# Fitting an antibody to UPF0122 protein DBX62_10290

The surface this antibody covers spans the target's N-terminus, an acidic loop and neighbouring helices, where carboxylates sit beside hydrophobic side chains. The target is UPF0122 protein DBX62_10290 from Clostridia, and the binder is an Fv, a pair of heavy and light variable domains.

Target sequence: MDKRLRLGLLLDWYGALLTDRQRATLEQSLNEDCSLAEIAEREGVSRQAVRDAILRGEDQLEQYEAKLGFLARDMALIASINEMRKNSADEDMQKGLDALIERIEGNNGI

Starting binder: VH: EVQLVQSGAEVKKPGASVKVSCKASGYTFTDDDVHWVRQAPGQGLEWMGRIYPEDGDTNYAQKFQGRVTMTRDTSISTAYMELSRLRSDDTAVYYCARSTGAYWGQGTLVTVSS VL: QSVLTQPPSVSEAPRQRVTISCSGSSSLIGGSRMHWYQQLPGKAPKLLIYYKRNRRAGVSDRFSGSKSGTSASLAISGLQSEDEADYYCAALRIYLFPWVFGGGTKLTVL

The two are predicted to dock like this:
Amino acid sequence: MDKRLRLGLLLDWYGALLTDRQRATLEQSLNEDCSLAEIAEREGVSRQAVRDAILRGEDQLEQYEAKLGFLARDMALIASINEMRKNSADEDMQKGLDALIERIEGNNGI
Amino acid sequence: EVQLVQSGAEVKKPGASVKVSCKASGYTFTDDDVHWVRQAPGQGLEWMGRIYPEDGDTNYAQKFQGRVTMTRDTSISTAYMELSRLRSDDTAVYYCARSTGAYWGQGTLVTVSS
Amino acid sequence: QSVLTQPPSVSEAPRQRVTISCSGSSSLIGGSRMHWYQQLPGKAPKLLIYYKRNRRAGVSDRFSGSKSGTSASLAISGLQSEDEADYYCAALRIYLFPWVFGGGTKLTVL
């Protein structure tokens, strides 16, 4: 999985467990895809301070995922659903399975 | 600063192949998917596929399956899109884009004419 | 394949407000990250609105996004001649990898 996409999904899941400041910094980095310079200017800190905060925040998100595993569980469910879809010729079943995947993709966050 | 710089314009005959390059800088190239999107003259944006540079894993739009190959060279932080058996309706600007959709290459015009 | 529908064109007088719609299935709109792009002639698309409703850094506050049910909308207030462009909505599928684009909307400032 794309690393930035993965971390953005982890931020969706676990962002509520972060401080507001940590969450805002990670949002700008992961989802807005701002440069370190842009974030540093907004927050009134050095680029290195922003980089350090991002790395610590990203590591914390991975630690939550290591303990809680919500993203890993969604990925496993989707893999199973895709296998069922691949093995079905019934169009109504396939549409139902596709809708289930879309519902899983839309239900992130604590 | 994140940059995606593409190879220059190309003119091809029907039946030929084209390989467009996209050189990335300002980030860890192997961390993020590279997406390829094309736009025929006067038309909308059309997704072609993606590659994950770390392991080379790809997904292609069904329309291009069997004609498109996406590759990368991690030693020079460069992604490639090759389209074979070109037709006149493959005339388009071809873009690479970073996975978030925030950074795009400048585009490569490919003209297919007989 | 999933479809996002935009009006082919919209027009409005300078300094007024225009809204560009983007519609699709509730599963697609509700389950996908929505982006809005501005494309000037001969240029690559420029990201205006990313993920849900967030305006990217450096984008004027005259641009705003919203999302509801089967629809997403881009609003542009205080129209200027420089806003004449093509506008695309896009839906990112998290686990299926395709980017889905609307057909585009040509904005004319009268």

All structures and outcomes here are computed, and none has been measured. Binder residues carry H: or L: for the heavy or light chain, target residues have no prefix, and numbering is sequential along each chain. Each candidate is made from and compared with the parent, the best design so far.

## 1. H:Asp32→Leu/L:Tyr95→Leu

What do leucines do in CDR-H1 and CDR-L3?

Result: The candidate ranks worse. H:Leu32 trades a salt bridge with Arg4 for packing. L:Leu95 touches Met75 and Ile78 but loses the tyrosine's contacts with Met1, Leu71 and Glu105. Either swap could be responsible.

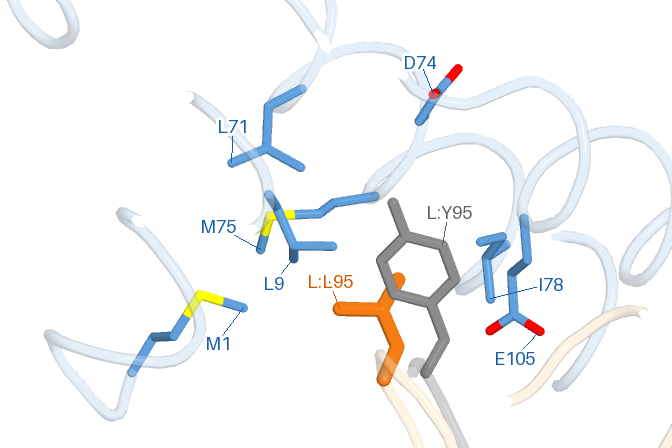
L:Tyr95→Leu, with the old side chain gray, the new one orange, and target residues including Met75, Ile78 and Glu105 blue. Only one of the repeated predictions is pictured each time, with dashes for its possible hydrogen bonds; the text follows the consensus of the predictions, so the two can differ.

## 2. H:Asp31→Pro

How does proline compare with aspartate beside Lys3?

Result: The ranking is essentially unchanged, and the parent stays. The salt bridge to Lys3 disappears, while the packing and backbone hydrogen bond survive. That bridge may contribute little.

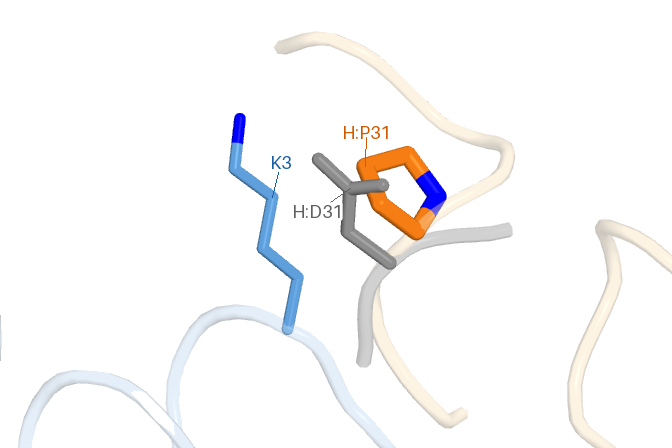
H:Asp31→Pro beside target Lys3.

## 3. H:Tyr52→Phe/L:Tyr95→Arg

What if one tyrosine loses its hydroxyl and another becomes arginine?

Result: The modelled interaction gets weaker. H:Phe52 still rests against Met1 and Asp2 but cannot hydrogen-bond to the Met1 backbone. L:Arg95 keeps touching Ile78 and Glu105, yet loses Met1, Leu71 and the hydrogen bond to Glu105.

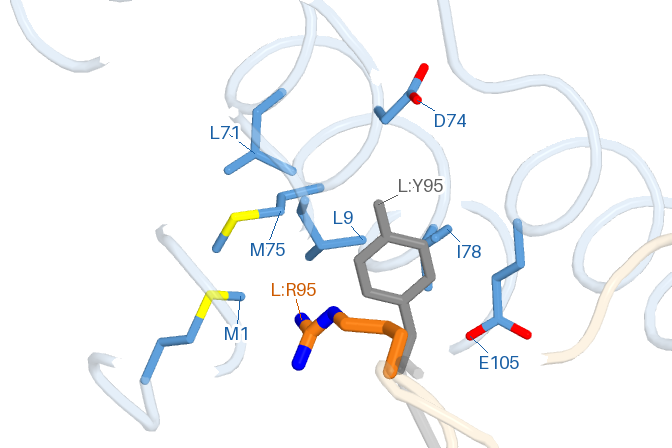
L:Tyr95→Arg near target Met1, Leu71, Ile78 and Glu105.

## 4. H:Asp32→Ile

Does a branched hydrocarbon suit the spot between Asp2 and Arg4?

Result: This candidate ranks better and becomes the parent. The aspartate pairs with Arg4 but sits close to the negative Asp2, whereas isoleucine packs against both. Added packing and relief from repulsion probably outweigh the lost salt bridge.

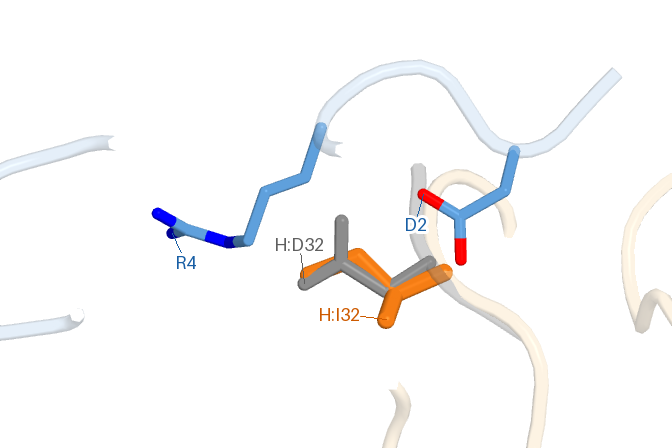
H:Asp32→Ile with target Asp2 and Arg4.

## 5. H:Tyr103→Arg/L:Tyr95→Ser

How does a positive charge in CDR-H3 combine with a small residue in CDR-L3?

Result: The pair is predicted to impair binding. H:Arg103 keeps the tyrosine's contacts with Asp33 and adds a salt bridge. L:Ser95, however, lets go of Leu9, Met75, Ile78 and Glu105, which seems the likelier cost.

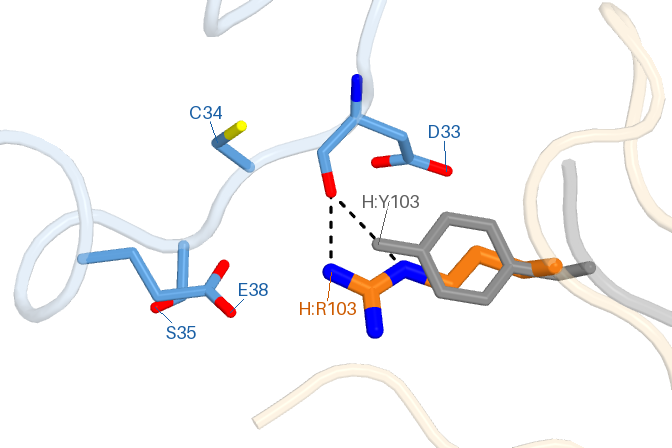
H:Tyr103→Arg near target Asp33 and Glu38.

## 6. L:Arg33→Tyr/L:Arg55→Ala

What happens when two light-chain arginines turn neutral?

Result: The design ranks far worse. In CDR-L1, L:Tyr33 offers Asp12 a hydrogen bond in place of a salt bridge, although L:Lys52 now pairs with that acid. L:Arg55 only grazes Glu32 in the parent, so suspicion falls on the first swap, without proof.

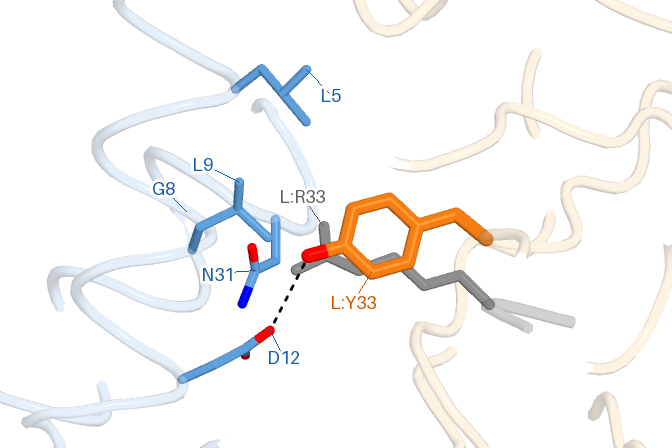
L:Arg33→Tyr near target Asp12 and Asn31.

## 7. H:Ile32→Leu/H:Ser99→Ile

How do leucine and isoleucine fit against the target's N-terminus?

Result: The modelled interaction gets much weaker. H:Leu32 still touches Asp2 and Arg4. H:Ile99 keeps contact with Leu5 but replaces serine's hydrogen bond to Asp2 with packing, possibly covering a charge while depriving it of a partner.

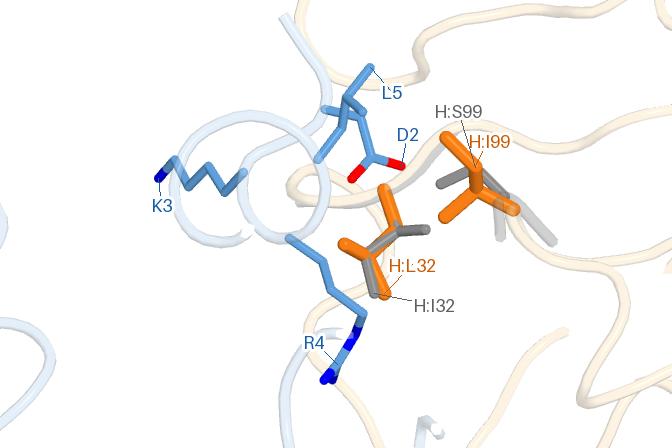
H:Ile32→Leu/H:Ser99→Ile with target Asp2, Arg4 and Leu5.

## 8. H:Asp33→Arg/L:Gly31→Lys

Does extra positive charge in CDR-H1 and CDR-L1 suit this surface?

Result: It ranks far worse. H:Arg33 turns repulsion from Asp2 into a salt bridge, and L:Lys31 bonds to the Gly106 backbone. But the backbone hydrogen bond to Asp2 goes, and H:Asp31 loses its hold on Lys3. The longer side chains may displace CDR-H1.

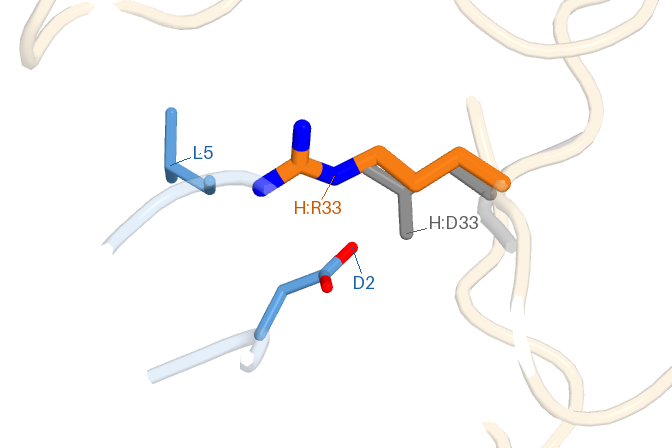
H:Asp33→Arg near target Asp2 and Leu5, with the old binder overlaid on the new pose.

## 9. L:Tyr95→Lys

Can lysine's long side chain stand in for the ring?

Result: The swap is predicted to impair binding severely. Lysine touches the same residues and adds polar bonds to Asp74, Ile104 and Asn108. However, its backbone and that of L:Ile94 no longer bond to Glu105, and L:Arg93 loses its salt bridge to Glu102. The ring may help position the whole loop.

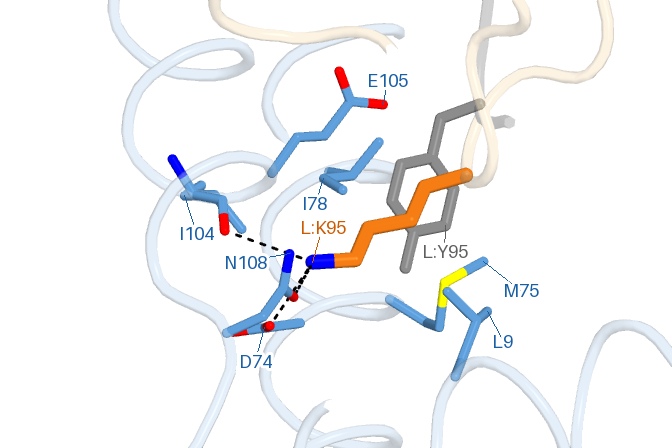
L:Tyr95→Lys among target Leu9, Asp74, Met75, Ile78 and Glu105.

## 10. H:Tyr103→Leu/L:Arg53→Gly

What comes of trimming side chains in CDR-H3 and CDR-L2?

Result: The modelled interaction gets stronger, and both swaps carry forward. H:Leu103 stays against Asp33 without the tyrosine's hydrogen bond, while neither L:Arg53 nor its replacement makes lasting contact. Nearby, L:Tyr51 shifts from Asn31 to Asp12. These contacts do not clearly explain the gain.

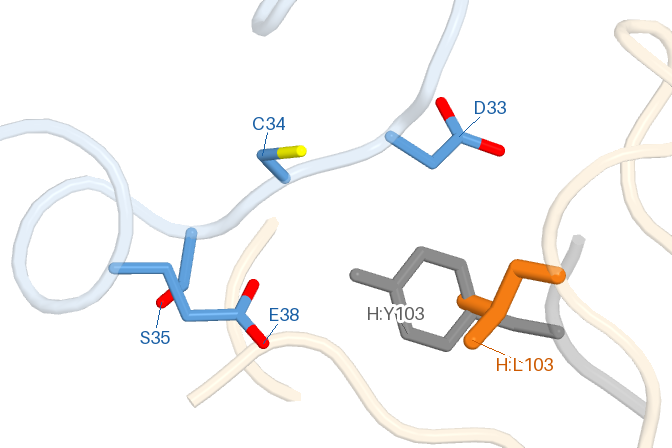
H:Tyr103→Leu near target Asp33 and Glu38.

## 11. H:Thr100→His/L:Ile94→Thr

How do histidine and threonine fare in the two CDR3 loops?

Result: Together they rank worse. H:His100 engages Asn31 instead of Asp33. The smaller, more polar L:Thr94 keeps Leu9 but loses Leu5 and Glu105, and elsewhere H:Ser99 releases Asp2.

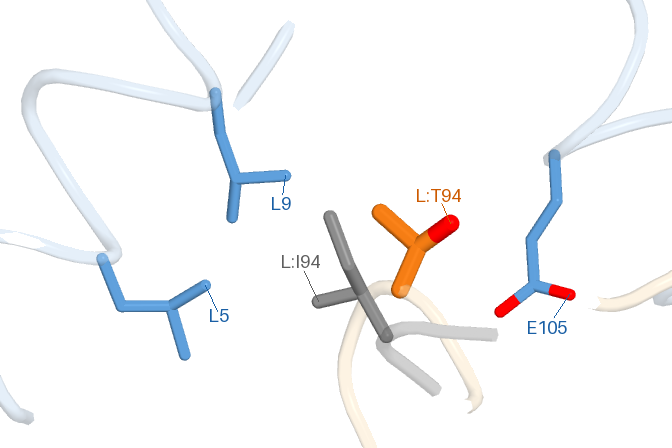
L:Ile94→Thr with target Leu5, Leu9 and Glu105.

## 12. H:Asp31→Trp/H:Leu103→Tyr

What if both heavy-chain positions carry aromatic rings?

Result: The pair is predicted to improve binding and gives the next parent. H:Trp31 keeps the packing and backbone bond with Lys3, while H:Glu54 takes over the salt bridge. The restored H:Tyr103 again bonds to the Asp33 backbone. Neither swap can take sole credit.

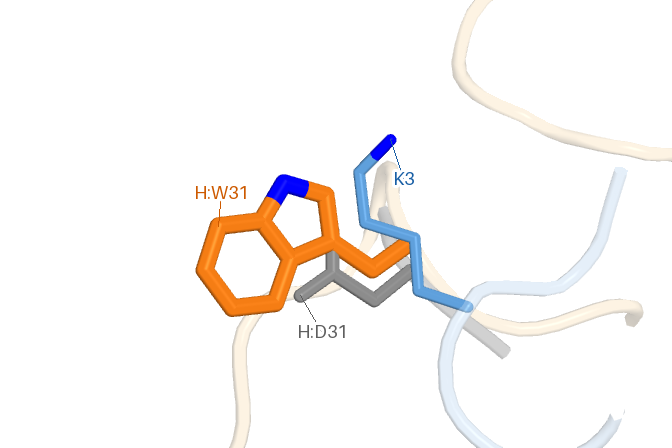
H:Asp31→Trp beside target Lys3.

## 13. H:Tyr52→Gly/H:Arg98→Lys

What follows from removing a ring and exchanging one basic residue for another?

Result: The candidate ranks far worse. H:Lys98 preserves the salt bridge to Asp33, but H:Gly52 gives up the tyrosine's contacts with Met1 and Asp2. The missing ring is the more plausible cause.

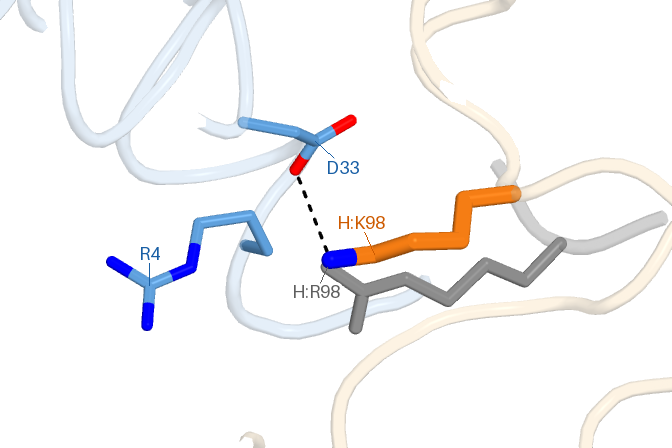
H:Arg98→Lys with target Arg4 and Asp33.

## 14. L:Ile94→Pro

How does CDR-L3 respond to a proline here?

Result: The modelled interaction becomes much weaker. Like threonine, proline retains Leu9 and loses Leu5 and Glu105. It also lacks a backbone NH to donate to Glu105. New contacts from L:Arg93 and L:Tyr95 apparently cannot compensate.

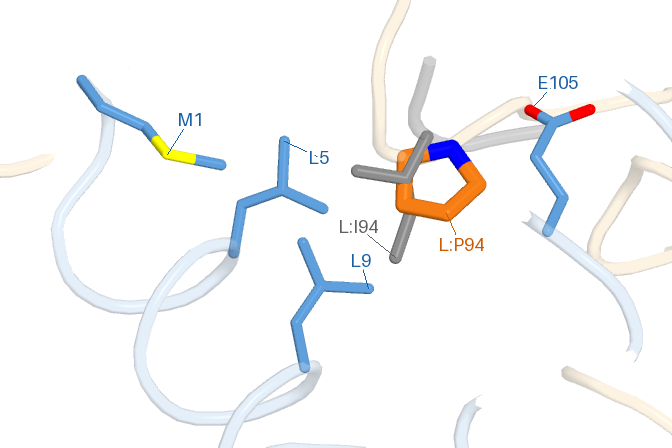
L:Ile94→Pro with target Leu5, Leu9 and Glu105.

## 15. L:Gly31→Lys/L:Tyr50→Asn

What does a CDR-L1 lysine do alongside a framework asparagine?

Result: These swaps are predicted to impair binding greatly. L:Lys31 leans on Gly106. L:Asn50 bonds to the Asn31 backbone but loses the ring's packing against Asn31 and Glu32, plus its hydrogen bond to Glu32. The lysine also appears in candidate 8, so either swap may be costly.

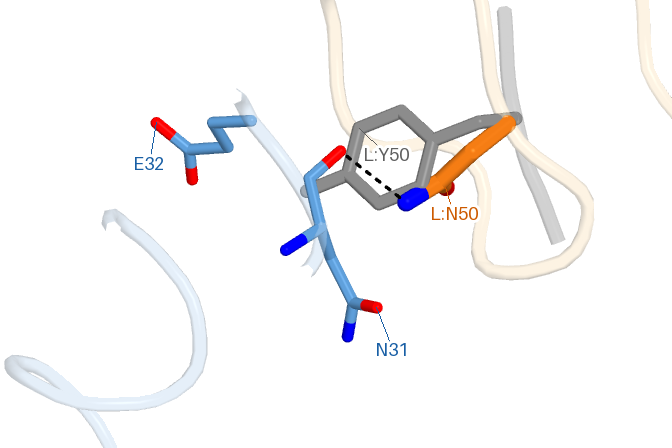
L:Tyr50→Asn with target Asn31 and Glu32.

## 16. H:Trp31→Asp/L:Arg33→Asn

What if aspartate returns to CDR-H1 while asparagine enters CDR-L1?

Result: The combination ranks far worse. H:Asp31 regains the Lys3 salt bridge as H:Glu54 loses it. L:Asn33 reaches neither Asp12 nor Asn31, which, together with candidate 6, suggests that the arginine matters.

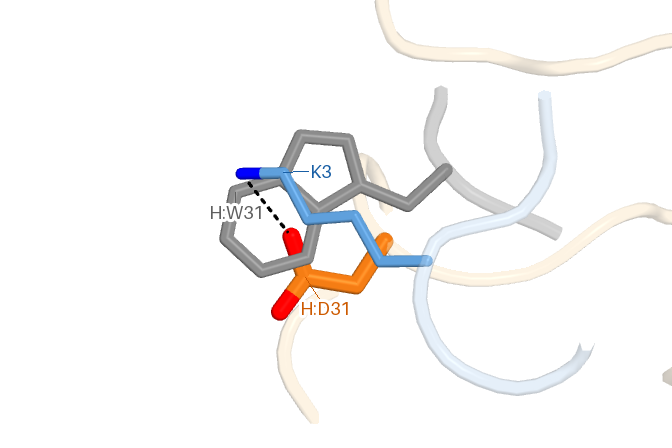
H:Trp31→Asp beside target Lys3.

## The final design

Candidate 12 is the best overall and ranks far better than the start. Its net swaps are H:Asp31→Trp/H:Asp32→Ile/L:Arg53→Gly, and its interface is predicted with confidence.

Final binder: VH: EVQLVQSGAEVKKPGASVKVSCKASGYTFTWIDVHWVRQAPGQGLEWMGRIYPEDGDTNYAQKFQGRVTMTRDTSISTAYMELSRLRSDDTAVYYCARSTGAYWGQGTLVTVSS VL: QSVLTQPPSVSEAPRQRVTISCSGSSSLIGGSRMHWYQQLPGKAPKLLIYYKGNRRAGVSDRFSGSKSGTSASLAISGLQSEDEADYYCAALRIYLFPWVFGGGTKLTVL

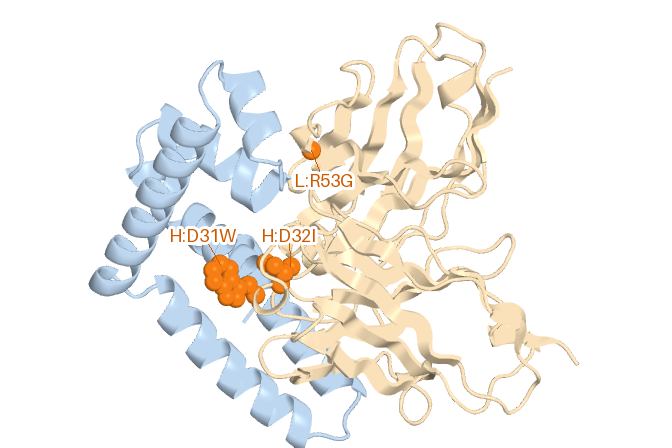
The final complex, with the target pale blue, the binder pale orange, and side chains that differ from the start as orange spheres.

## What this target wants

At the target's N-terminus, the predictions favor hydrophobic H:Ile32 over an acid between Asp2 and Arg4. Along the helices, they favor branched, hydrophobic L:Ile94 against Leu5 and Leu9, and aromatic L:Tyr95 against Ile78, both with backbone bonds to Glu105. Single swaps support all three preferences.

Paired swaps give softer evidence for the rest. Predictions favor rings at H:Tyr52 and L:Tyr50, small hydroxyl residues at H:Ser99 and H:Thr100 to bond with Asp2 and Asp33, and the long, positive L:Arg33 facing Asp12. The positions of H:Trp31 and H:Tyr103 appear more tolerant.

The models argue against proline at L:Ile94, against small or basic replacements for L:Tyr95, and against gaining a salt bridge at the expense of backbone hydrogen bonds.